# Designing a nanobody against an ANTAR domain-containing protein

The target is an ANTAR domain-containing protein from Hyphomicrobiales: MDYAHTDDGCFDDSALLVMGVAFDDACRSLRHLSRNYQTRELLALRIVGAAIRGERDPIRLCSQATSGLHVANGAELMSA

The starting nanobody, numbered sequentially along its chain, is: EVQLVESGGGLVQAGGSLRLSCVASGISLGFFSMAWYRQPPGNERDWVATIGARGTEYADSVKGRFTVSRDNAKNTLYLQMNSLEPEDTATYYCWDDFRLIWGQGTLVTVSS

Predicted starting complex, target first:
């Protein structure tokens, strides 16, 4: 499977599943901030990047995706 | 080549229903997070609904009226829209969160 947006490799179905779970969990933890498709793009790119580096734990993928975003209660994401 | 193609839009009277489809080609929809957005005339794209590995979420303005679902055998994402109101008038887009692609949109016009 290819990602048109990324440089890179194919992920097997197991990796794609954990990445999808991590994405959903990241969106839910950010609540209304994840309504913005640019925010969702950022989360997806971070998850893909971590998965390229070998991360497969959905909790750590989610944590890495949302890093620095929870302190932004809406207002700070407007600057990104 | 990855493509998303929306269909099912049209003109409907307030109170009516429509079902939108988004057919994916070149990819499997599977467990990927997908969303519907809508762009009212002269406005930015607003989030409508998401379906992903852990379930569905809806904007408050459409809860109870719209239902997102997908049929993996047909590689198709759906948006069932009931009790339509004039403020639902917009071009509706499907969005793939991981592949970062939009469909071309399908216009829904709700007349009062």
């Amino acid at each position: 499977m290819d990602y048109a947006h990324t440089d890179d490799g194919c992920f097997d179905d197991s990796a794609l599943l954990v990445m999808g779970v991590a994405f959903d969990d990241a969106c839910r933890s950010l609540r209304h901030l994840s309504r913005n498709y640019q925010t969702r793009e950022l989360l997806a790119l971070r998850i893909v990047g971590a998965a390229i580096r070998g991360e497969r734990d959905p909790i750590r993928l989610c944590s890495q995706a949302t890093s620095g975003l929870h302190v932004a209660n809406g207002a700070e994401l407007m600057s990104a | 080549e990855v493509q998303l193609v929306e269909s099912g839009g049209g003109l409907v009277q307030a109170g009516g229903s429509l079902r939108l489809s988004c057919v994916a080609s070149g990819i499997s929809l599977g467990f990927f997070s997908m969303a519907w957005y809508r762009q009212p005339p002269g406005n930015e794209r607003d989030w409508v609904a998401t379906i992903g590995a852990r379930g569905t979420e809806y904007a408050d303005s459409v809860k109870g009226r719209f239902t997102v679902s997908r049929d993996n055998a047909k590689n198709t994402l759906y948006l069932q829209m009931n009790s339509l109101e004039p403020e639902d008038t917009a071009t509706y887009y499907c969005w793939d969160d991981f592949r970062l692609i939009w469909g071309q949109g399908t216009l829904v016009t709700v007349s009062s």

All structures and binding outcomes here are computational predictions, and none has been measured.

## 1. A35W

Binder A35, in CDR1, only grazes target R40. What happens with tryptophan in its place?

The mutant ranks far lower and has no reliable binding pose. The large ring probably cannot fit where a methyl group sat, so the starting sequence remains the working design.

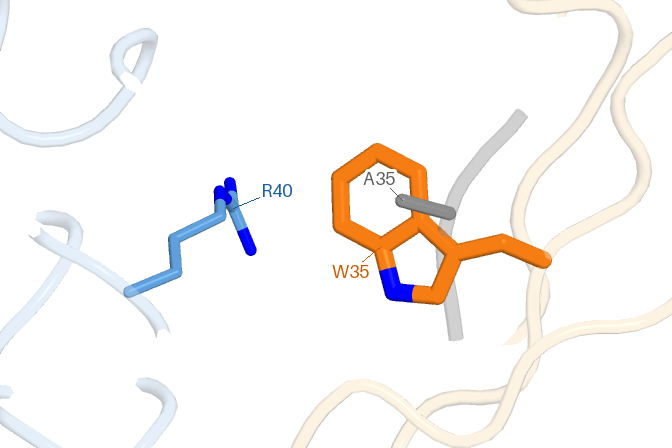
A35W beside target R40, with the old side chain gray, the new one orange and target residues blue. Here and below, any dashes link polar atoms that lie close in one sampled model; the text counts only contacts that most of the models share.

## 2. F31Y

In CDR1, binder F31 rests against target L16 and L17. Does adding a hydroxyl matter?

F31Y is expected to enhance affinity and joins the working design. Tyrosine keeps both leucine contacts and adds packing and a hydrogen bond with target D13, a plausible source of the gain. Binder F32 also shifts from target L16 onto M19, G20 and F23, while binder T50 loses its hydrogen bond to target R40.

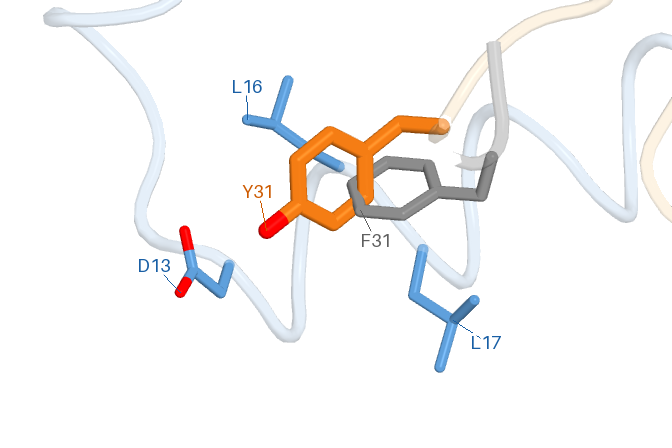
F31Y with target D13, L16 and L17.

## 3. R54K and R99N

Binder R54, in CDR2, forms a salt bridge with target D25, packs against D24 and R28, and hydrogen-bonds to D24 through its backbone. Binder R99, in CDR3, pairs with target D8. How do lysine and asparagine compare?

This mutant is far inferior by the score, and no convincing complex emerges. Lysine keeps the charge with fewer hydrogen-bonding options, and asparagine drops it, but their effects cannot be separated here.

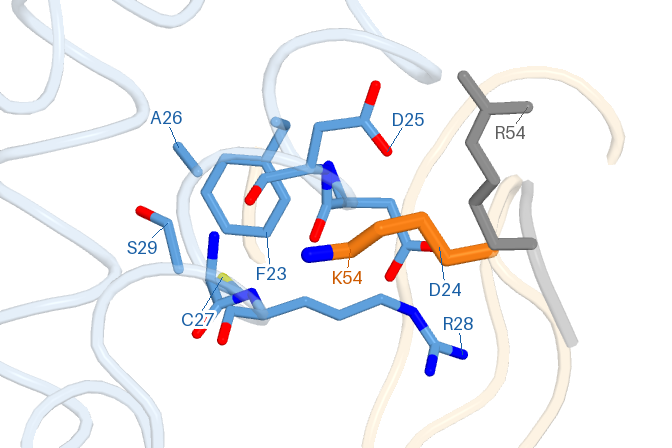
R54K laid onto the earlier design's pose, with target D24, D25 and R28 among the residues drawn.

## 4. T50L

Binder T50, in CDR2, now only brushes target R40. What does leucine do here?

It ranks lower than the working design. L50 makes equally little contact, and binder S33 loses its packing against target F23. Leucine may add bulk while offering nothing to the arginine's charged tip.

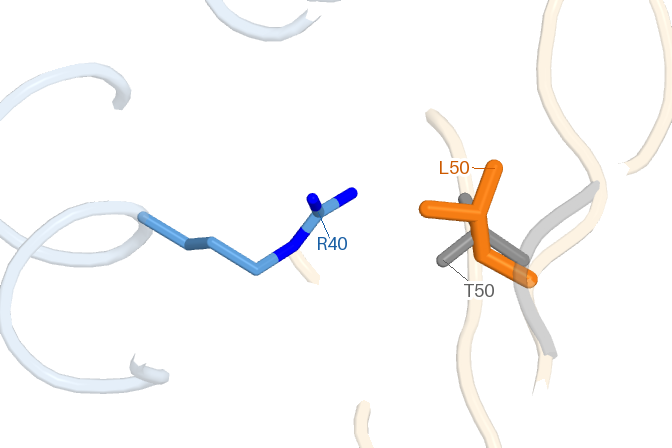
T50L beside target R40.

## 5. Y31V and F32Y

Binder Y31 touches target D13, L16 and L17, while binder F32 lies against target M19, G20 and F23. What if the first shrinks and the second gains a hydroxyl?

The pair is expected to reduce affinity. V31 retains only L17, and Y32 leaves its patch for L16. Either the missing D13 hydrogen bond or the displaced ring could be responsible.

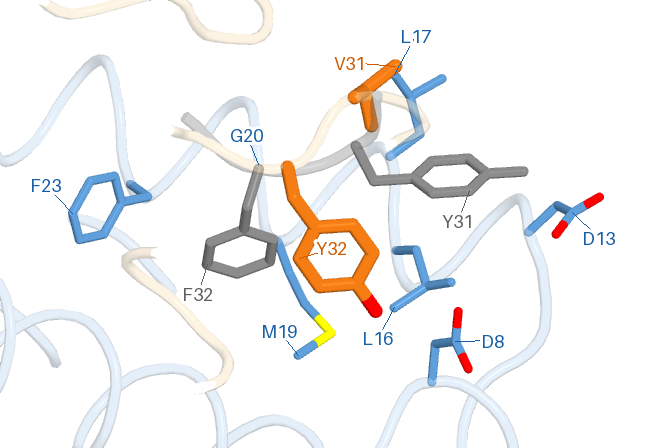
Y31V and F32Y with target D13, L16, L17, M19, G20 and F23.

## 6. S28T and Y31F

Binder S28, in CDR1, skims target D8, and binder Y31 hydrogen-bonds to target D13. How does the design fare with a methyl added to one and the hydroxyl taken from the other?

The mutant is inferior by the score. T28 makes no lasting contact, F31 keeps the leucines but loses D13, and binder F32 slips back to target L16. This largely undoes the changes seen with F31Y, which points to the hydroxyl, although S28T may contribute.

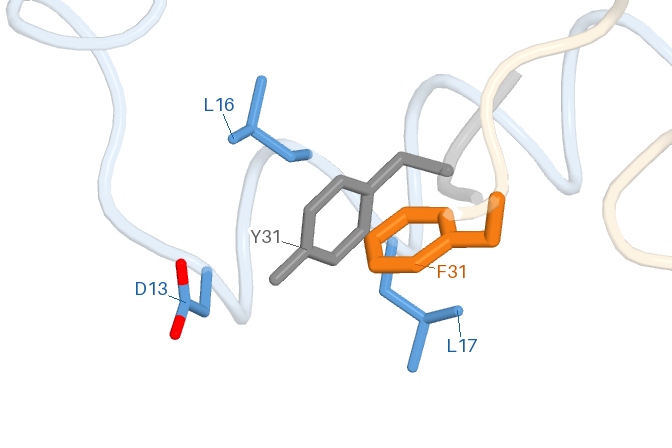
Y31F with target D13, L16 and L17.

## 7. S33I

Binder S33, in CDR1, packs against target F23 and hydrogen-bonds to R40. Which suits this mixed setting, serine or isoleucine?

Isoleucine ranks far lower, leaving the binder without a dependable pose. It cannot make the side-chain hydrogen bond, and its branched bulk probably crowds the site.

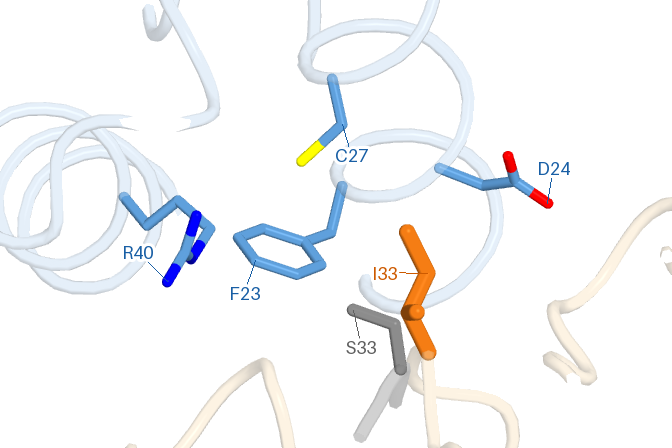
S33I with target F23, D24, C27 and R40.

## 8. F32I

Binder F32 covers target M19, G20 and F23. Is isoleucine, also hydrophobic, interchangeable with it?

F32I is expected to reduce affinity. I32 has no consistent target contact, and binder Y31 loses its hydrogen bond to target D13. The ring's reach and flat shape seem to matter, especially over a glycine, which leaves the helix surface exposed.

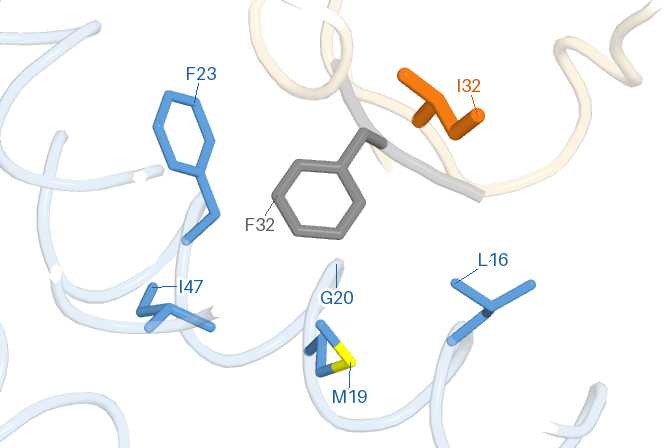
F32I with target L16, M19, G20, F23 and I47.

## 9. F32L and G52N

This mutant puts leucine in place of binder F32, which sits on target M19, G20 and F23, and asparagine in place of CDR2's G52, which lightly touches target D24. What is the net effect?

It ranks lower. N52 does pack against D24, but L32 only grazes target L16 and G20, and binder Y31 loses target D13 and L16. Losing the ring is a likely cause, given F32I, though G52N is not tested alone.

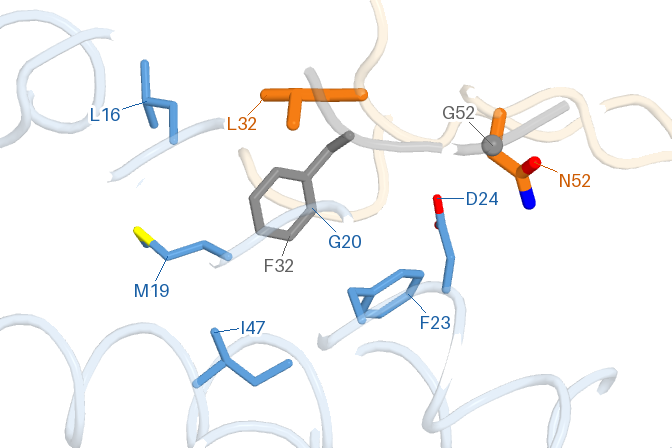
F32L and G52N with target L16, M19, G20, F23 and D24.

## 10. Y31W

Binder Y31 still spans target D13, L16 and L17. What does a larger aromatic do?

Tryptophan is inferior by the score. The binder adopts a different pose, with W31 against target L16, M19, G20, A44, I47 and V48. This broad hydrophobic contact apparently does not make up for the loss of D13 and the earlier arrangement.

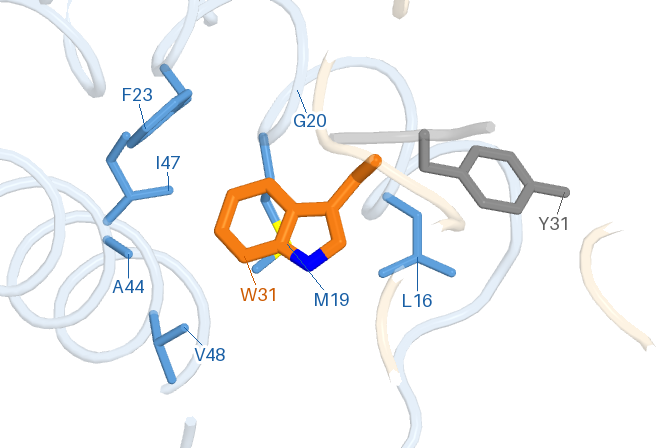
Y31W with target L16, M19, G20, F23, A44, I47 and V48.

## 11. T50Q

Binder T50 remains at the fringe of target R40. How does glutamine fare?

T50Q ranks higher and enters the working design alongside F31Y. Q50 hydrogen-bonds to R40, with no other contact changes. Its amide probably supplies both the reach that threonine lacks here and the acceptor that leucine lacks.

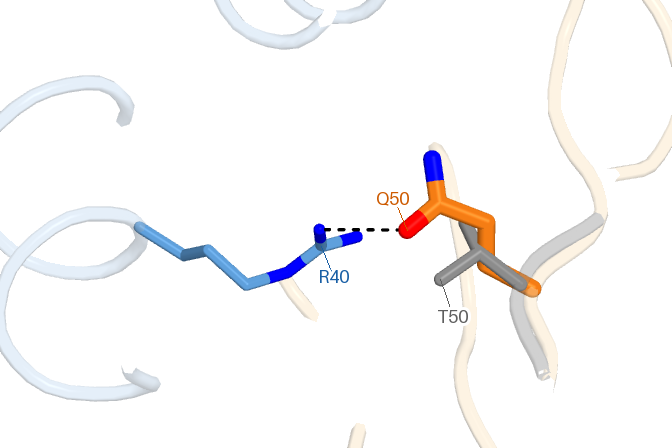
T50Q beside target R40.

## 12. L100R

Binder L100, in CDR3, packs against target E41 and L45. What follows from placing a positive charge beside that glutamate?

The mutation is expected to reduce affinity. R100 forms a salt bridge with E41, keeps L45 and reaches target A4, but binder F32 moves off target M19, G20 and F23 onto L16. That distant loss may outweigh the new charge pair.

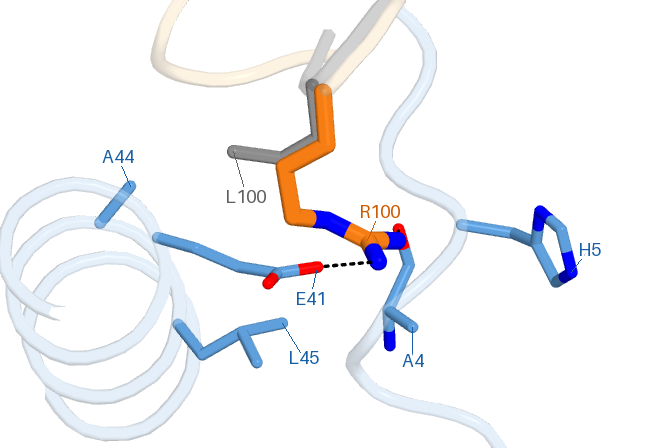
L100R with target A4, H5, E41, A44 and L45.

## 13. S28T and F98R

Binder S28 now has no stable target contact, and binder F98, in CDR3, packs against target L16 and V48. What do threonine and arginine bring?

Together they are superior by the score, and both join the working design. R98 forms salt bridges with target D7 and D8, T28 just brushes D8, and binder F32 adds target A44. Charge pairing with the aspartates is the likelier explanation, but neither mutation is tested alone.

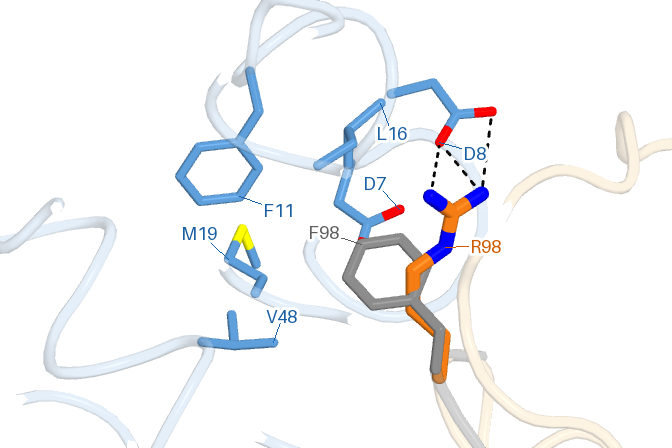
F98R with target D7, D8, F11, L16, M19 and V48.

## 14. Y31F

In this working design, binder Y31 packs only against target L17. What does removing its hydroxyl do here?

The ranking is essentially unchanged, and tyrosine stays. F31 keeps L17, binder R98 gains target L16, and binder F32 loses target A44. With the D13 hydrogen bond already absent, the hydroxyl presumably has little left to contribute.

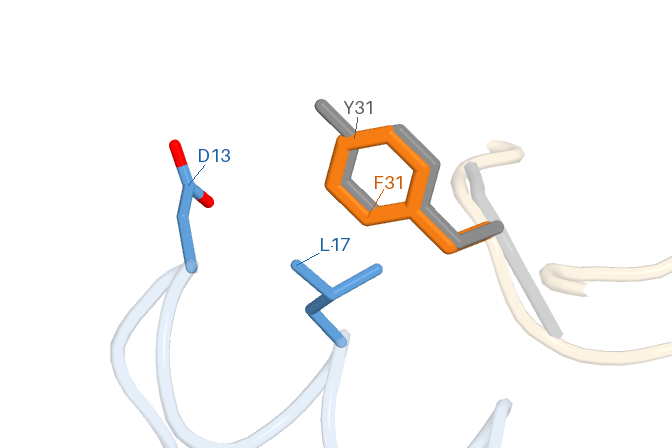
Y31F with target D13 and L17.

## 15. E57L and D97Q

Binder E57, in CDR2, forms a salt bridge with target R28. Binder D97, in CDR3, forms one with target R40 and also packs against F23. What happens when both become neutral?

The mutant is expected to reduce affinity sharply, and its placement on the target becomes uncertain. At least one of these acids probably anchors the binder, but the double mutation cannot show which.

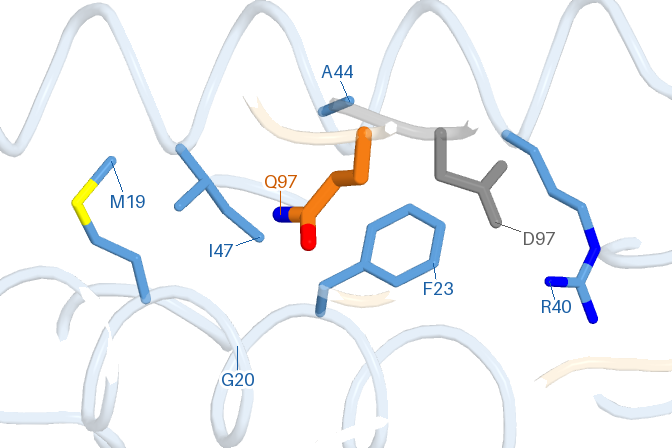
D97Q with target M19, G20, F23, R40, A44 and I47.

## 16. R99Q

Binder R99 pairs with target D8. How much does its charge count?

The mutant scores about level with the working design, so arginine stays. Q99 has no persistent target contact, and binder F32 loses target A44. The salt bridge may be dispensable because binder R98 also pairs with D8.

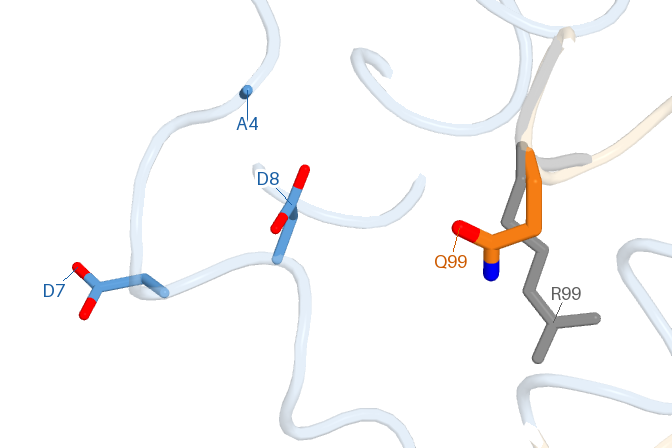
R99Q with target A4, D7 and D8.

## What this target wants from a binder

The best design carries S28T, F31Y, T50Q and F98R, ranks far higher than the start, and has a confidently predicted interface: EVQLVESGGGLVQAGGSLRLSCVASGITLGYFSMAWYRQPPGNERDWVAQIGARGTEYADSVKGRFTVSRDNAKNTLYLQMNSLEPEDTATYYCWDDRRLIWGQGTLVTVSS

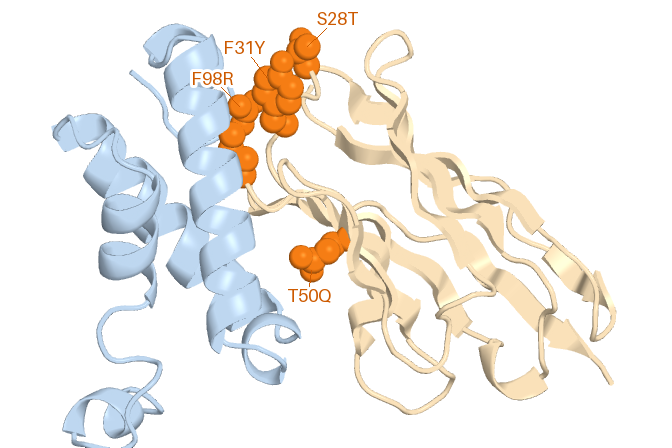
The final complex, with the target pale blue, the binder pale orange and side chains that differ from the start as orange spheres.

The predictions favor polar partners around target R40: a small hydrogen-bonding residue at binder 33, glutamine at 50 and an acid at 97. They also favor complementary charges elsewhere, with binder E57 facing target R28, binder R54 facing target D25, and binder R98 facing target D7 and D8. The evidence for these charged residues comes from paired mutations, so their individual weight is uncertain. The charge at binder 99 appears optional once R98 is present.

For packing, the predictions favor phenylalanine at binder 32, over target M19, G20 and F23, and leucine at 100, against target E41 and L45. Position 31 suits tyrosine, or phenylalanine when the bond to target D13 is absent. Binder Y37, W47 and W102, in the framework, contact target R35 or Y37 but remain untested.

The predictions disfavor bulk at binder 33 and 35, leucine at 50, tryptophan at 31, aliphatic residues at 32, and neutralizing both acids at 57 and 97. Even a new salt bridge, as at 100, can rank lower when packing elsewhere is lost.